# Reading the interface of a minibinder for alpha-ribazole phosphatase

The target is alpha-ribazole phosphatase from Ralstonia, possibly a single domain of it. The site is built mostly from helices and loops, and mixes aromatic and aliphatic side chains with charged and polar ones.

Target sequence: MDFILIRHARPAMTAGLCYGRTDLPLADPMDPHPSAIADKLTAHVPHRLLASPLQRSRLTAEAIARVVDVPTLEIDARLMELDFGAWEGCQWDDLPRAQVDRWAHDLVHGNPHGGESAADLLARVTAWAEATAAAEASCVWAVTHAGCMRALAAHWLQRPLAETLQWPLQWGGACGFRVQPDGLPVLLFWNR

Starting binder, 64 residues: MKLSDKEKERIIEEFRDQYGWLAAPFFTKEEIKEALKALEKEMKSGDASIESLIDELLEVLKKK

The predicted pose of the binder on its target:
């Protein structure tokens, strides 16, 4: 099965804000345009289109569905961004430095904000990927968030999460993975 | 070359966005500003797009 993971388009009001579950609207006009997203992915025809329930993901997926012929749009909460707990809606620069440093020193298991650890996120997105792969479709598109995309990349490529953080990922950027029952997962492309 | 204050803020925002979970926990806004200032001093007129500066900014910060 080919997984095409798409980062949602640019949200409104992002300047230095910590957000995961904070349900920010999209910038208007949508940036990038849904055709610009889909035009880079024409080699990967979707059998299913999925999205996170957060509006920045769902609205991006709805816009893609207007320019790509896909049977359905499915919403799955396992595709949501990391819950940053008490940090949600704060400026990164205003957070207690000691708490941010604790997170930096334990990115996988730390949750000084009281929300989800990256391990918690990884558990729910891998469960989604496994359930989705069991459905036997040949190609799925999922509009999700940078945290989910990096966690799945780290999982499938058997690399540390911290390594994936050095990989650029733009608004509306996509990554592709080929996941087979009898082989190692393959990275098709990153940040297209 | 000299970047306007608006251009610097845009580059910082785009860097923090593209590299979110790296930029936020490992670099302060002040550290990112200092790295951009250092990069600006080494720039030649007409050499750089915002996207190329974001990539070079990561490389400057990693050397620390």
């Amino acid at each position: 099965m080919d997984f095409i993971l798409i980062r949602h388009a640019r949200p409104a009001m992002t300047a230095g804000l910590c957000y995961g579950r904070t349900d920010l609207p999209l910038a208007d006009p949508m940036d990038p345009h849904p055709s610009a997203i889909a035009d880079k992915l024409t080699a990967h025809v979707p059998h299913r289109l999925l999205a996170s329930p957060l509006q920045r993901s769902r609205l991006t997926a709805e816009a893609i569905a207007r320019v790509v012929d896909v049977p359905t749009l499915e919403i799955d909460a396992r595709l949501m961004e990391l819950d940053f707990g008490a940090w949600e809606g704060c400026q990164w620069d205003d957070l207690p430095r000691a708490q941010v440093d604790r997170w930096a020193h334990d990115l996988v298991h730390g949750n000084p904000h009281g929300g989800e650890s990256a391990a918690d996120l990884l558990a729910r997105v891998t469960a989604w990927a496994e359930a989705t792969a069991a459905a036997e479709a040949s190609c799925v598109w999922a509009v999700t968030h940078a945290g989910c995309m990096r966690a799945l990349a780290a999982h499938w490529l058997q690399r540390p999460l911290a390594e994936t953080l050095q990989w650029p990922l733009q608004w509306g950027g996509a990554c592709g993975f080929r996941v087979q029952p009898d082989g190692l997962p393959v990275l098709l492309f990153w940040n297209r | 070359m000299k970047l306007s204050d608006k251009e610097k803020e845009r580059i910082i925002e785009e860097f923090r966005d593209q590299y979110g979970w790296l930029a936020a926990p490992f670099f302060t806004k002040e550290e990112i500003k200092e790295a951009l200032k250092a990069l600006e001093k080494e720039m030649k007129s007409g050499d750089a797009s915002i996207e190329s500066l974001i990539d070079e900014l990561l490389e400057v910060l990693k050397k620390k």

All structures here are computed, so every effect on binding is a prediction, not a measurement. Each variant makes one mutation in the best design so far and is carried forward only if it scores above that design.

## The polar contacts and helix 2

Problem: Binder Lys62, in helix 4, hydrogen-bonds to target Gln166. What does Lys62Asp do?

Solution: It scores below the starting design. Asp62 keeps the hydrogen bond, while contacts shift around binder Trp21 and Leu22. These changes do not clearly explain the result.

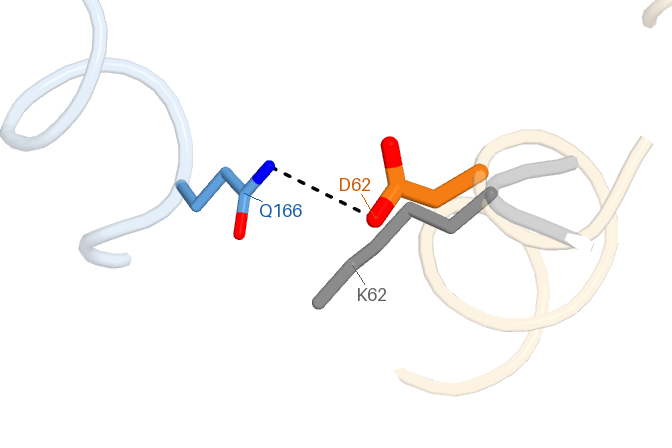
Lys62Asp beside target Gln166, with the old side chain gray, the new one orange and target residues blue. The close-ups each come from a single predicted structure, whose polar contacts are dashed; the description keeps to bonds found in a majority of the models.

Problem: Binder Gln18, in helix 1, lies against target Gln170 and hydrogen-bonds through its backbone to target Arg150. How does Gln18Glu fare?

Solution: The predicted effect is neutral. Glu18 touches target Pro168 and Leu169 instead of Gln170 and retains the backbone bond, which probably depends little on the side chain.

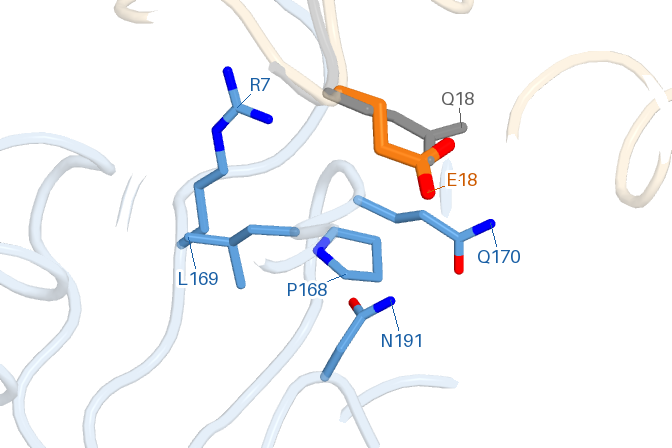
Gln18Glu with target Arg7, Pro168, Leu169 and Gln170.

Problem: Binder Trp21, in helix 2, sits among target Leu82, Phe84, Trp103, Gly147 and Leu165. What follows from Trp21Phe?

Solution: The mutation is predicted to impair binding. Phe21 loses Leu82 but keeps the other neighbors, suggesting that the smaller ring fills this hydrophobic pocket less completely.

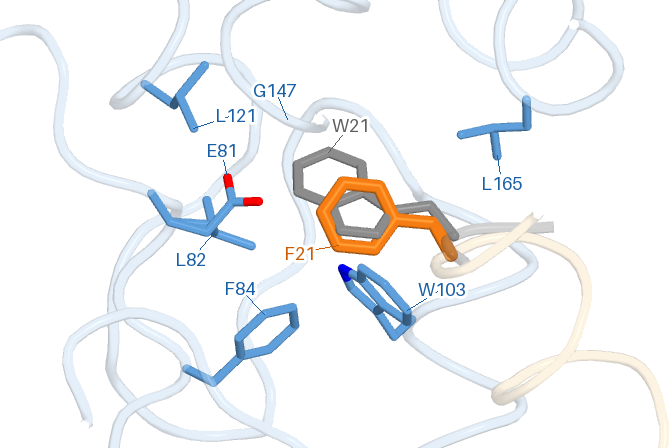
Trp21Phe among target Leu82, Phe84, Trp103, Gly147 and Leu165.

Problem: Binder Pro25, also in helix 2, rests on target Trp103 and Ala104, with a backbone hydrogen bond to Arg97. What is the effect of Pro25Trp?

Solution: The predicted effect is negative. Trp25 keeps those contacts and also reaches target Leu107 and Leu165, but binder Phe26 loses Leu107 and binder Glu13 loses target Ala15. The bulky indole may compete with its neighbor for space.

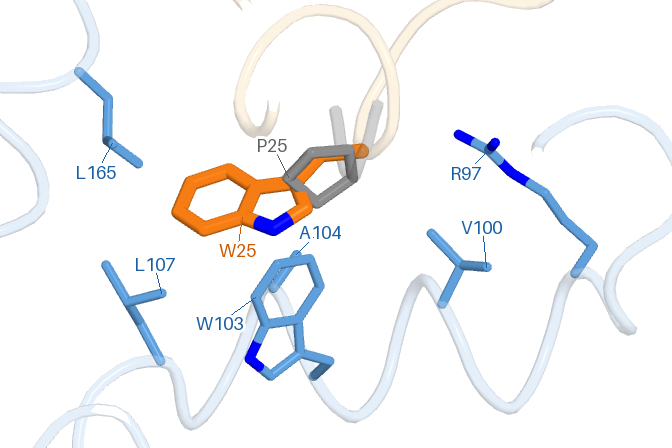
Pro25Trp with target Arg97, Trp103, Ala104, Leu107 and Leu165.

Problem: Binder Gln18 still meets target Arg150 and Gln170. What happens when Gln18Asn shortens its side chain?

Solution: The variant scores about level with the starting design. Asn18 keeps both contacts and adds target Leu169. As with glutamate, the preserved backbone bond may be what matters.

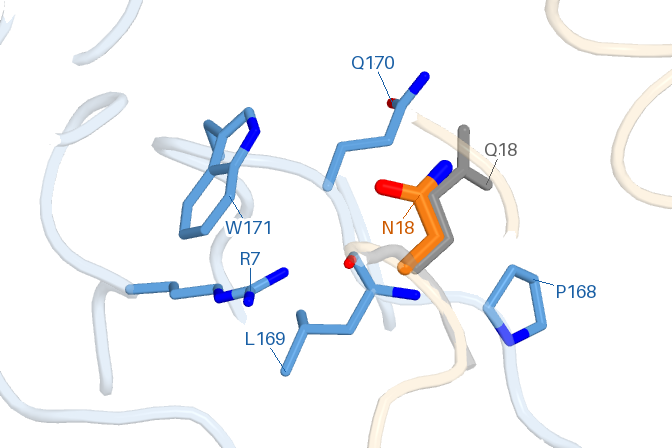
Gln18Asn near target Pro168, Leu169, Gln170 and Trp171.

Problem: Binder Leu58, in helix 4, only grazes target Gln166. How does Leu58Arg compare?

Solution: It is less likely to bind, by the model. Arg58 hydrogen-bonds to the backbone of Gln166, while binder Leu22 loses contact with that residue. The new bond may not repay the cost of replacing a hydrophobic side chain with a charged one.

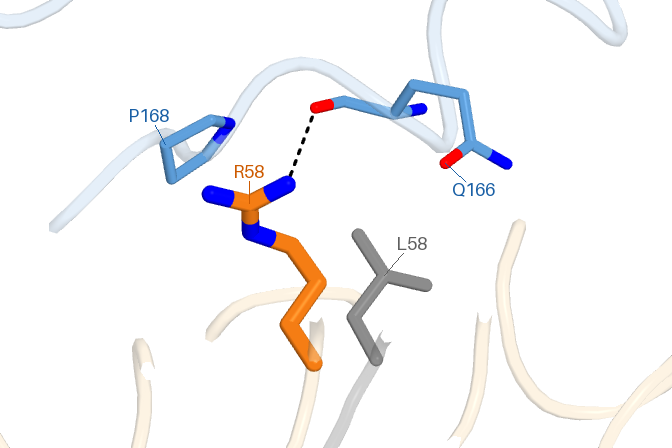
Leu58Arg beside target Gln166 and Pro168.

Problem: Binder Pro25 contacts target Arg97, Trp103 and Ala104. What does Pro25Ile do?

Solution: It is predicted to improve binding and becomes the best design so far. Ile25 keeps these contacts and adds target Trp92 and Val100. Among other shifts, binder Trp21 gains target Trp92 and a hydrogen bond to Glu81, but leaves Leu165. A compact, branched side chain probably suits this hydrophobic patch, and replacing proline restores a backbone NH that may steady the helix.

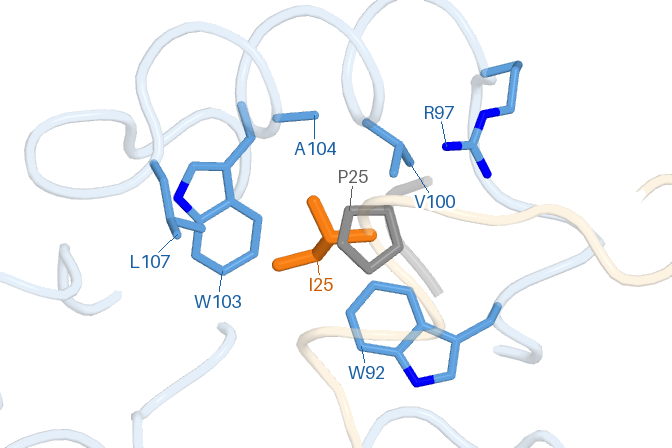
Pro25Ile with target Trp92, Arg97, Val100, Trp103 and Ala104.

## Around the hydrophobic patch

Problem: In the design now carrying Ile25, binder Arg16 in helix 1 forms a salt bridge with target Asp93. What follows from Arg16Val?

Solution: The variant scores below the best design so far. Val16 has no lasting contact with the target, so the missing charge pair is the likely cause.

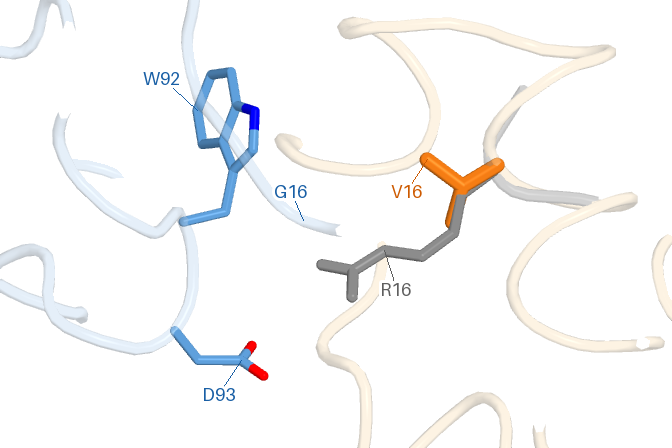
Arg16Val near target Gly16, Trp92 and Asp93.

Problem: Binder Glu51, in helix 4, now just brushes target Gln170. How does Glu51His fare?

Solution: Predicted binding is essentially unchanged. His51 hydrogen-bonds to Gln170, but such a bond may gain little over the bonds both groups can make with water.

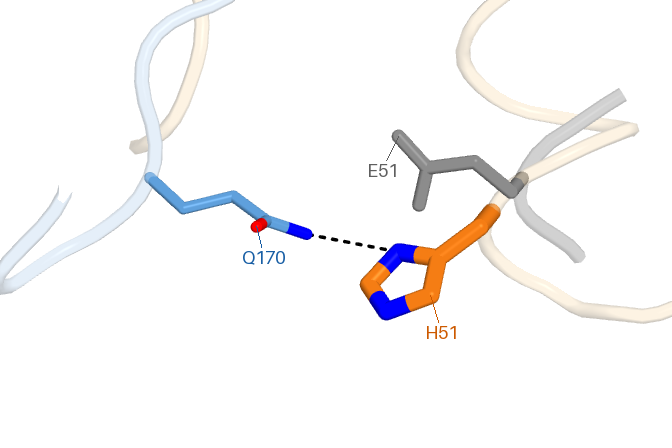
Glu51His beside target Gln170.

Problem: Binder Phe27, in the loop after helix 2, leans on target Leu165. What is the effect of Phe27Met?

Solution: The predicted effect is neutral. Met27 leaves Leu165 and makes only glancing contact with target Asp93. Binder Trp21 regains Leu165 while losing target Glu81 and Trp92, and other contacts shift too, so gains and losses may cancel.

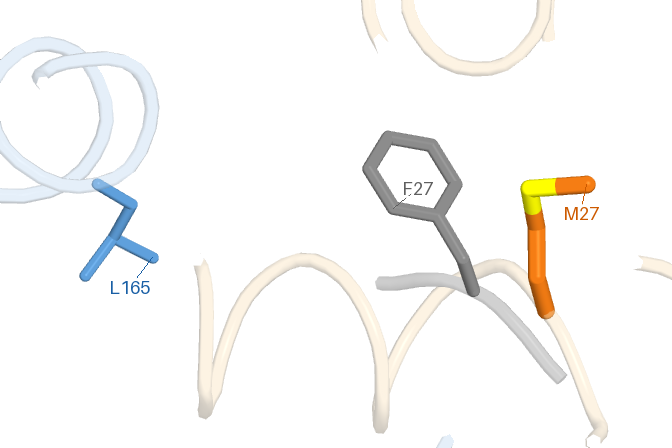
Phe27Met with target Leu165.

Problem: Binder Phe26, in helix 2, covers target Ala104, Leu107 and Leu165. What happens when Phe26Tyr adds a hydroxyl?

Solution: The variant scores about level with the best design so far. Tyr26 keeps those contacts and hydrogen-bonds to the backbone of Ala104. The ring common to both residues probably does most of the work.

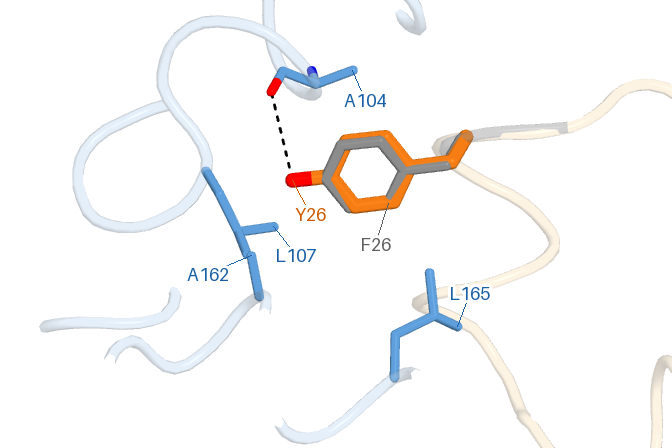
Phe26Tyr among target Ala104, Leu107, Ala162 and Leu165.

Problem: Binder Trp21 now hydrogen-bonds to target Glu81 and nestles among Leu82, Phe84, Trp92, Trp103 and Gly147. What does Trp21Lys do?

Solution: It scores far below the best design so far. Lys21 forms a salt bridge with Glu81 and touches target Leu165, but gives up the other pocket contacts. A charge pair apparently cannot replace a broad ring in these hydrophobic surroundings.

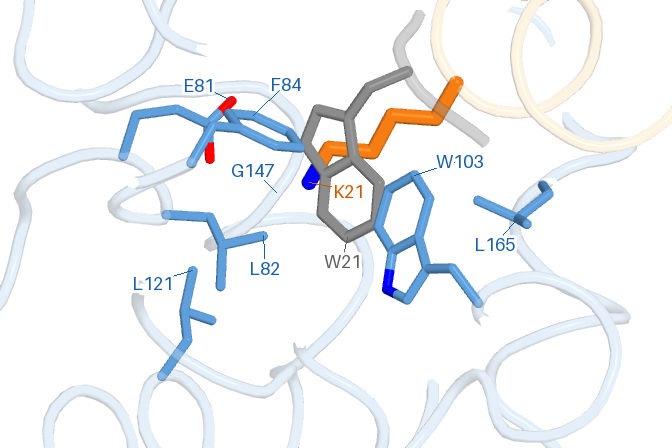
Trp21Lys with target Glu81, Leu82, Phe84, Trp103 and Leu165.

Problem: Binder Lys62 now makes only faint contact with target Gln166. How does Lys62Ser compare?

Solution: It is about as likely to bind, by the model. Ser62 touches Gln166 just as lightly. Lysine seems dispensable here, so the earlier penalty may reflect aspartate's charge or poor fit in a helix, though that variant still had Pro25.

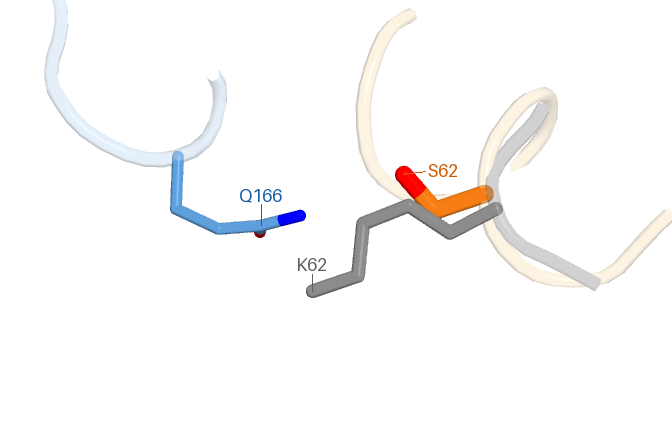
Lys62Ser beside target Gln166.

## Helix 2 and the adjoining loop

Problem: Binder Phe27 still lies against target Leu165. What follows from Phe27Glu?

Solution: The predicted effect is strongly negative. The variant cannot be placed reliably on the target, so its contacts are unknown. Since methionine is tolerated, the trouble is plausibly a charge in a hydrophobic setting more than the loss of the ring.

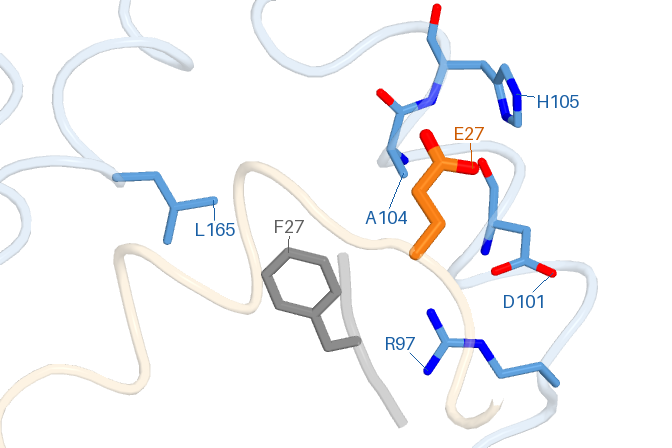
Phe27Glu laid onto the earlier design's pose, near target Arg97, Asp101, Ala104, His105 and Leu165.

Problem: Binder Ile25 touches target Trp92, Val100, Trp103 and Ala104, and its backbone bonds to Arg97. What is the effect of Ile25Val?

Solution: Predicted binding hardly changes, so Ile25 stays. Val25 loses only Val100, which suggests that either compact, branched side chain fills the patch adequately.

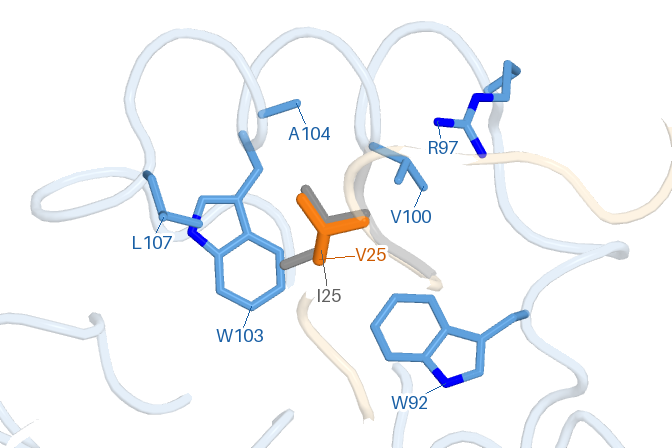
Ile25Val with target Trp92, Val100, Trp103 and Ala104.

Problem: Binder Ala24, in helix 2, touches target Trp92. How does Ala24Tyr fare?

Solution: The predicted effect is positive, making this the best design so far. Tyr24 keeps Trp92, lies against target Gly16 and hydrogen-bonds to that glycine's backbone, while its own backbone bonds to target Arg97. The long, polar-tipped ring probably helps by reaching a loop that alanine cannot.

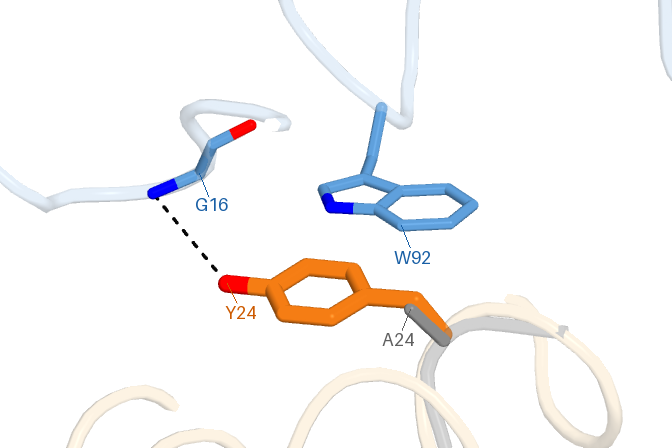
Ala24Tyr with target Gly16 and Trp92.

Problem: With Tyr24 in place, binder Phe26 contacts target Ala104, Leu107, Ala162 and Leu165. What does Phe26Tyr do in this setting?

Solution: The predicted effect is again neutral. Tyr26 gains a hydrogen bond to the backbone of Ala104 and loses Ala162. The bond may merely offset the cost of stripping water from the hydroxyl.

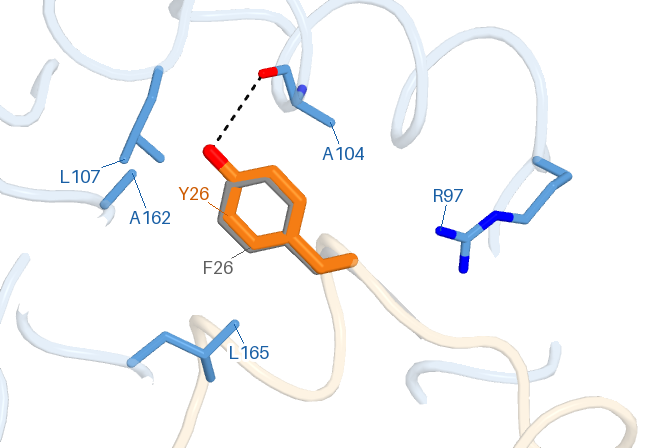
Phe26Tyr near target Arg97, Ala104, Leu107, Ala162 and Leu165.

## The whole interface

The best design overall is Ala24Tyr + Pro25Ile. It scores far above the start, and its interface is predicted with confidence.

Final sequence: MKLSDKEKERIIEEFRDQYGWLAYIFFTKEEIKEALKALEKEMKSGDASIESLIDELLEVLKKK

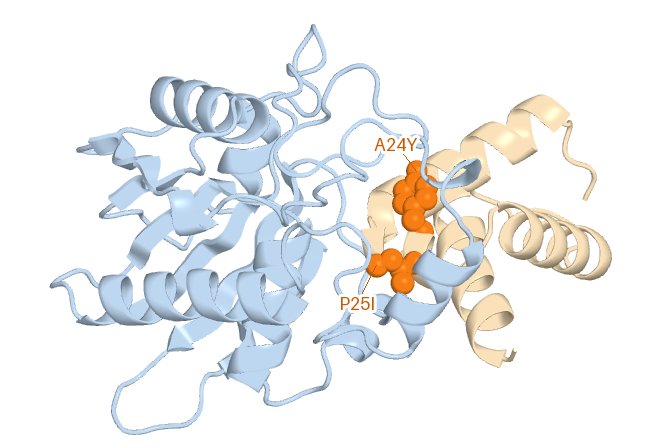
The final complex, with the target pale blue, the binder pale orange and the side chains of Ala24Tyr + Pro25Ile as orange spheres.

The predictions favor an interface centered on binder helix 2. They favor tryptophan at 21 for the pocket around target Phe84 and Trp103, tyrosine at 24 to span target Trp92 and Gly16, and isoleucine or valine at 25. Phenylalanine or tyrosine serves at 26, and phenylalanine or methionine at 27. Outside this center, they favor keeping binder Arg16 paired with target Asp93 and leucine at 58, while binder positions 18 and 51 tolerate the mutations tried.

They disfavor a smaller ring or lysine at 21, tryptophan at 25, glutamate at 27, arginine at 58 and aspartate at 62. An added hydrogen bond or salt bridge does not by itself ensure better predicted binding, least of all when it costs well-fitted hydrophobic contact.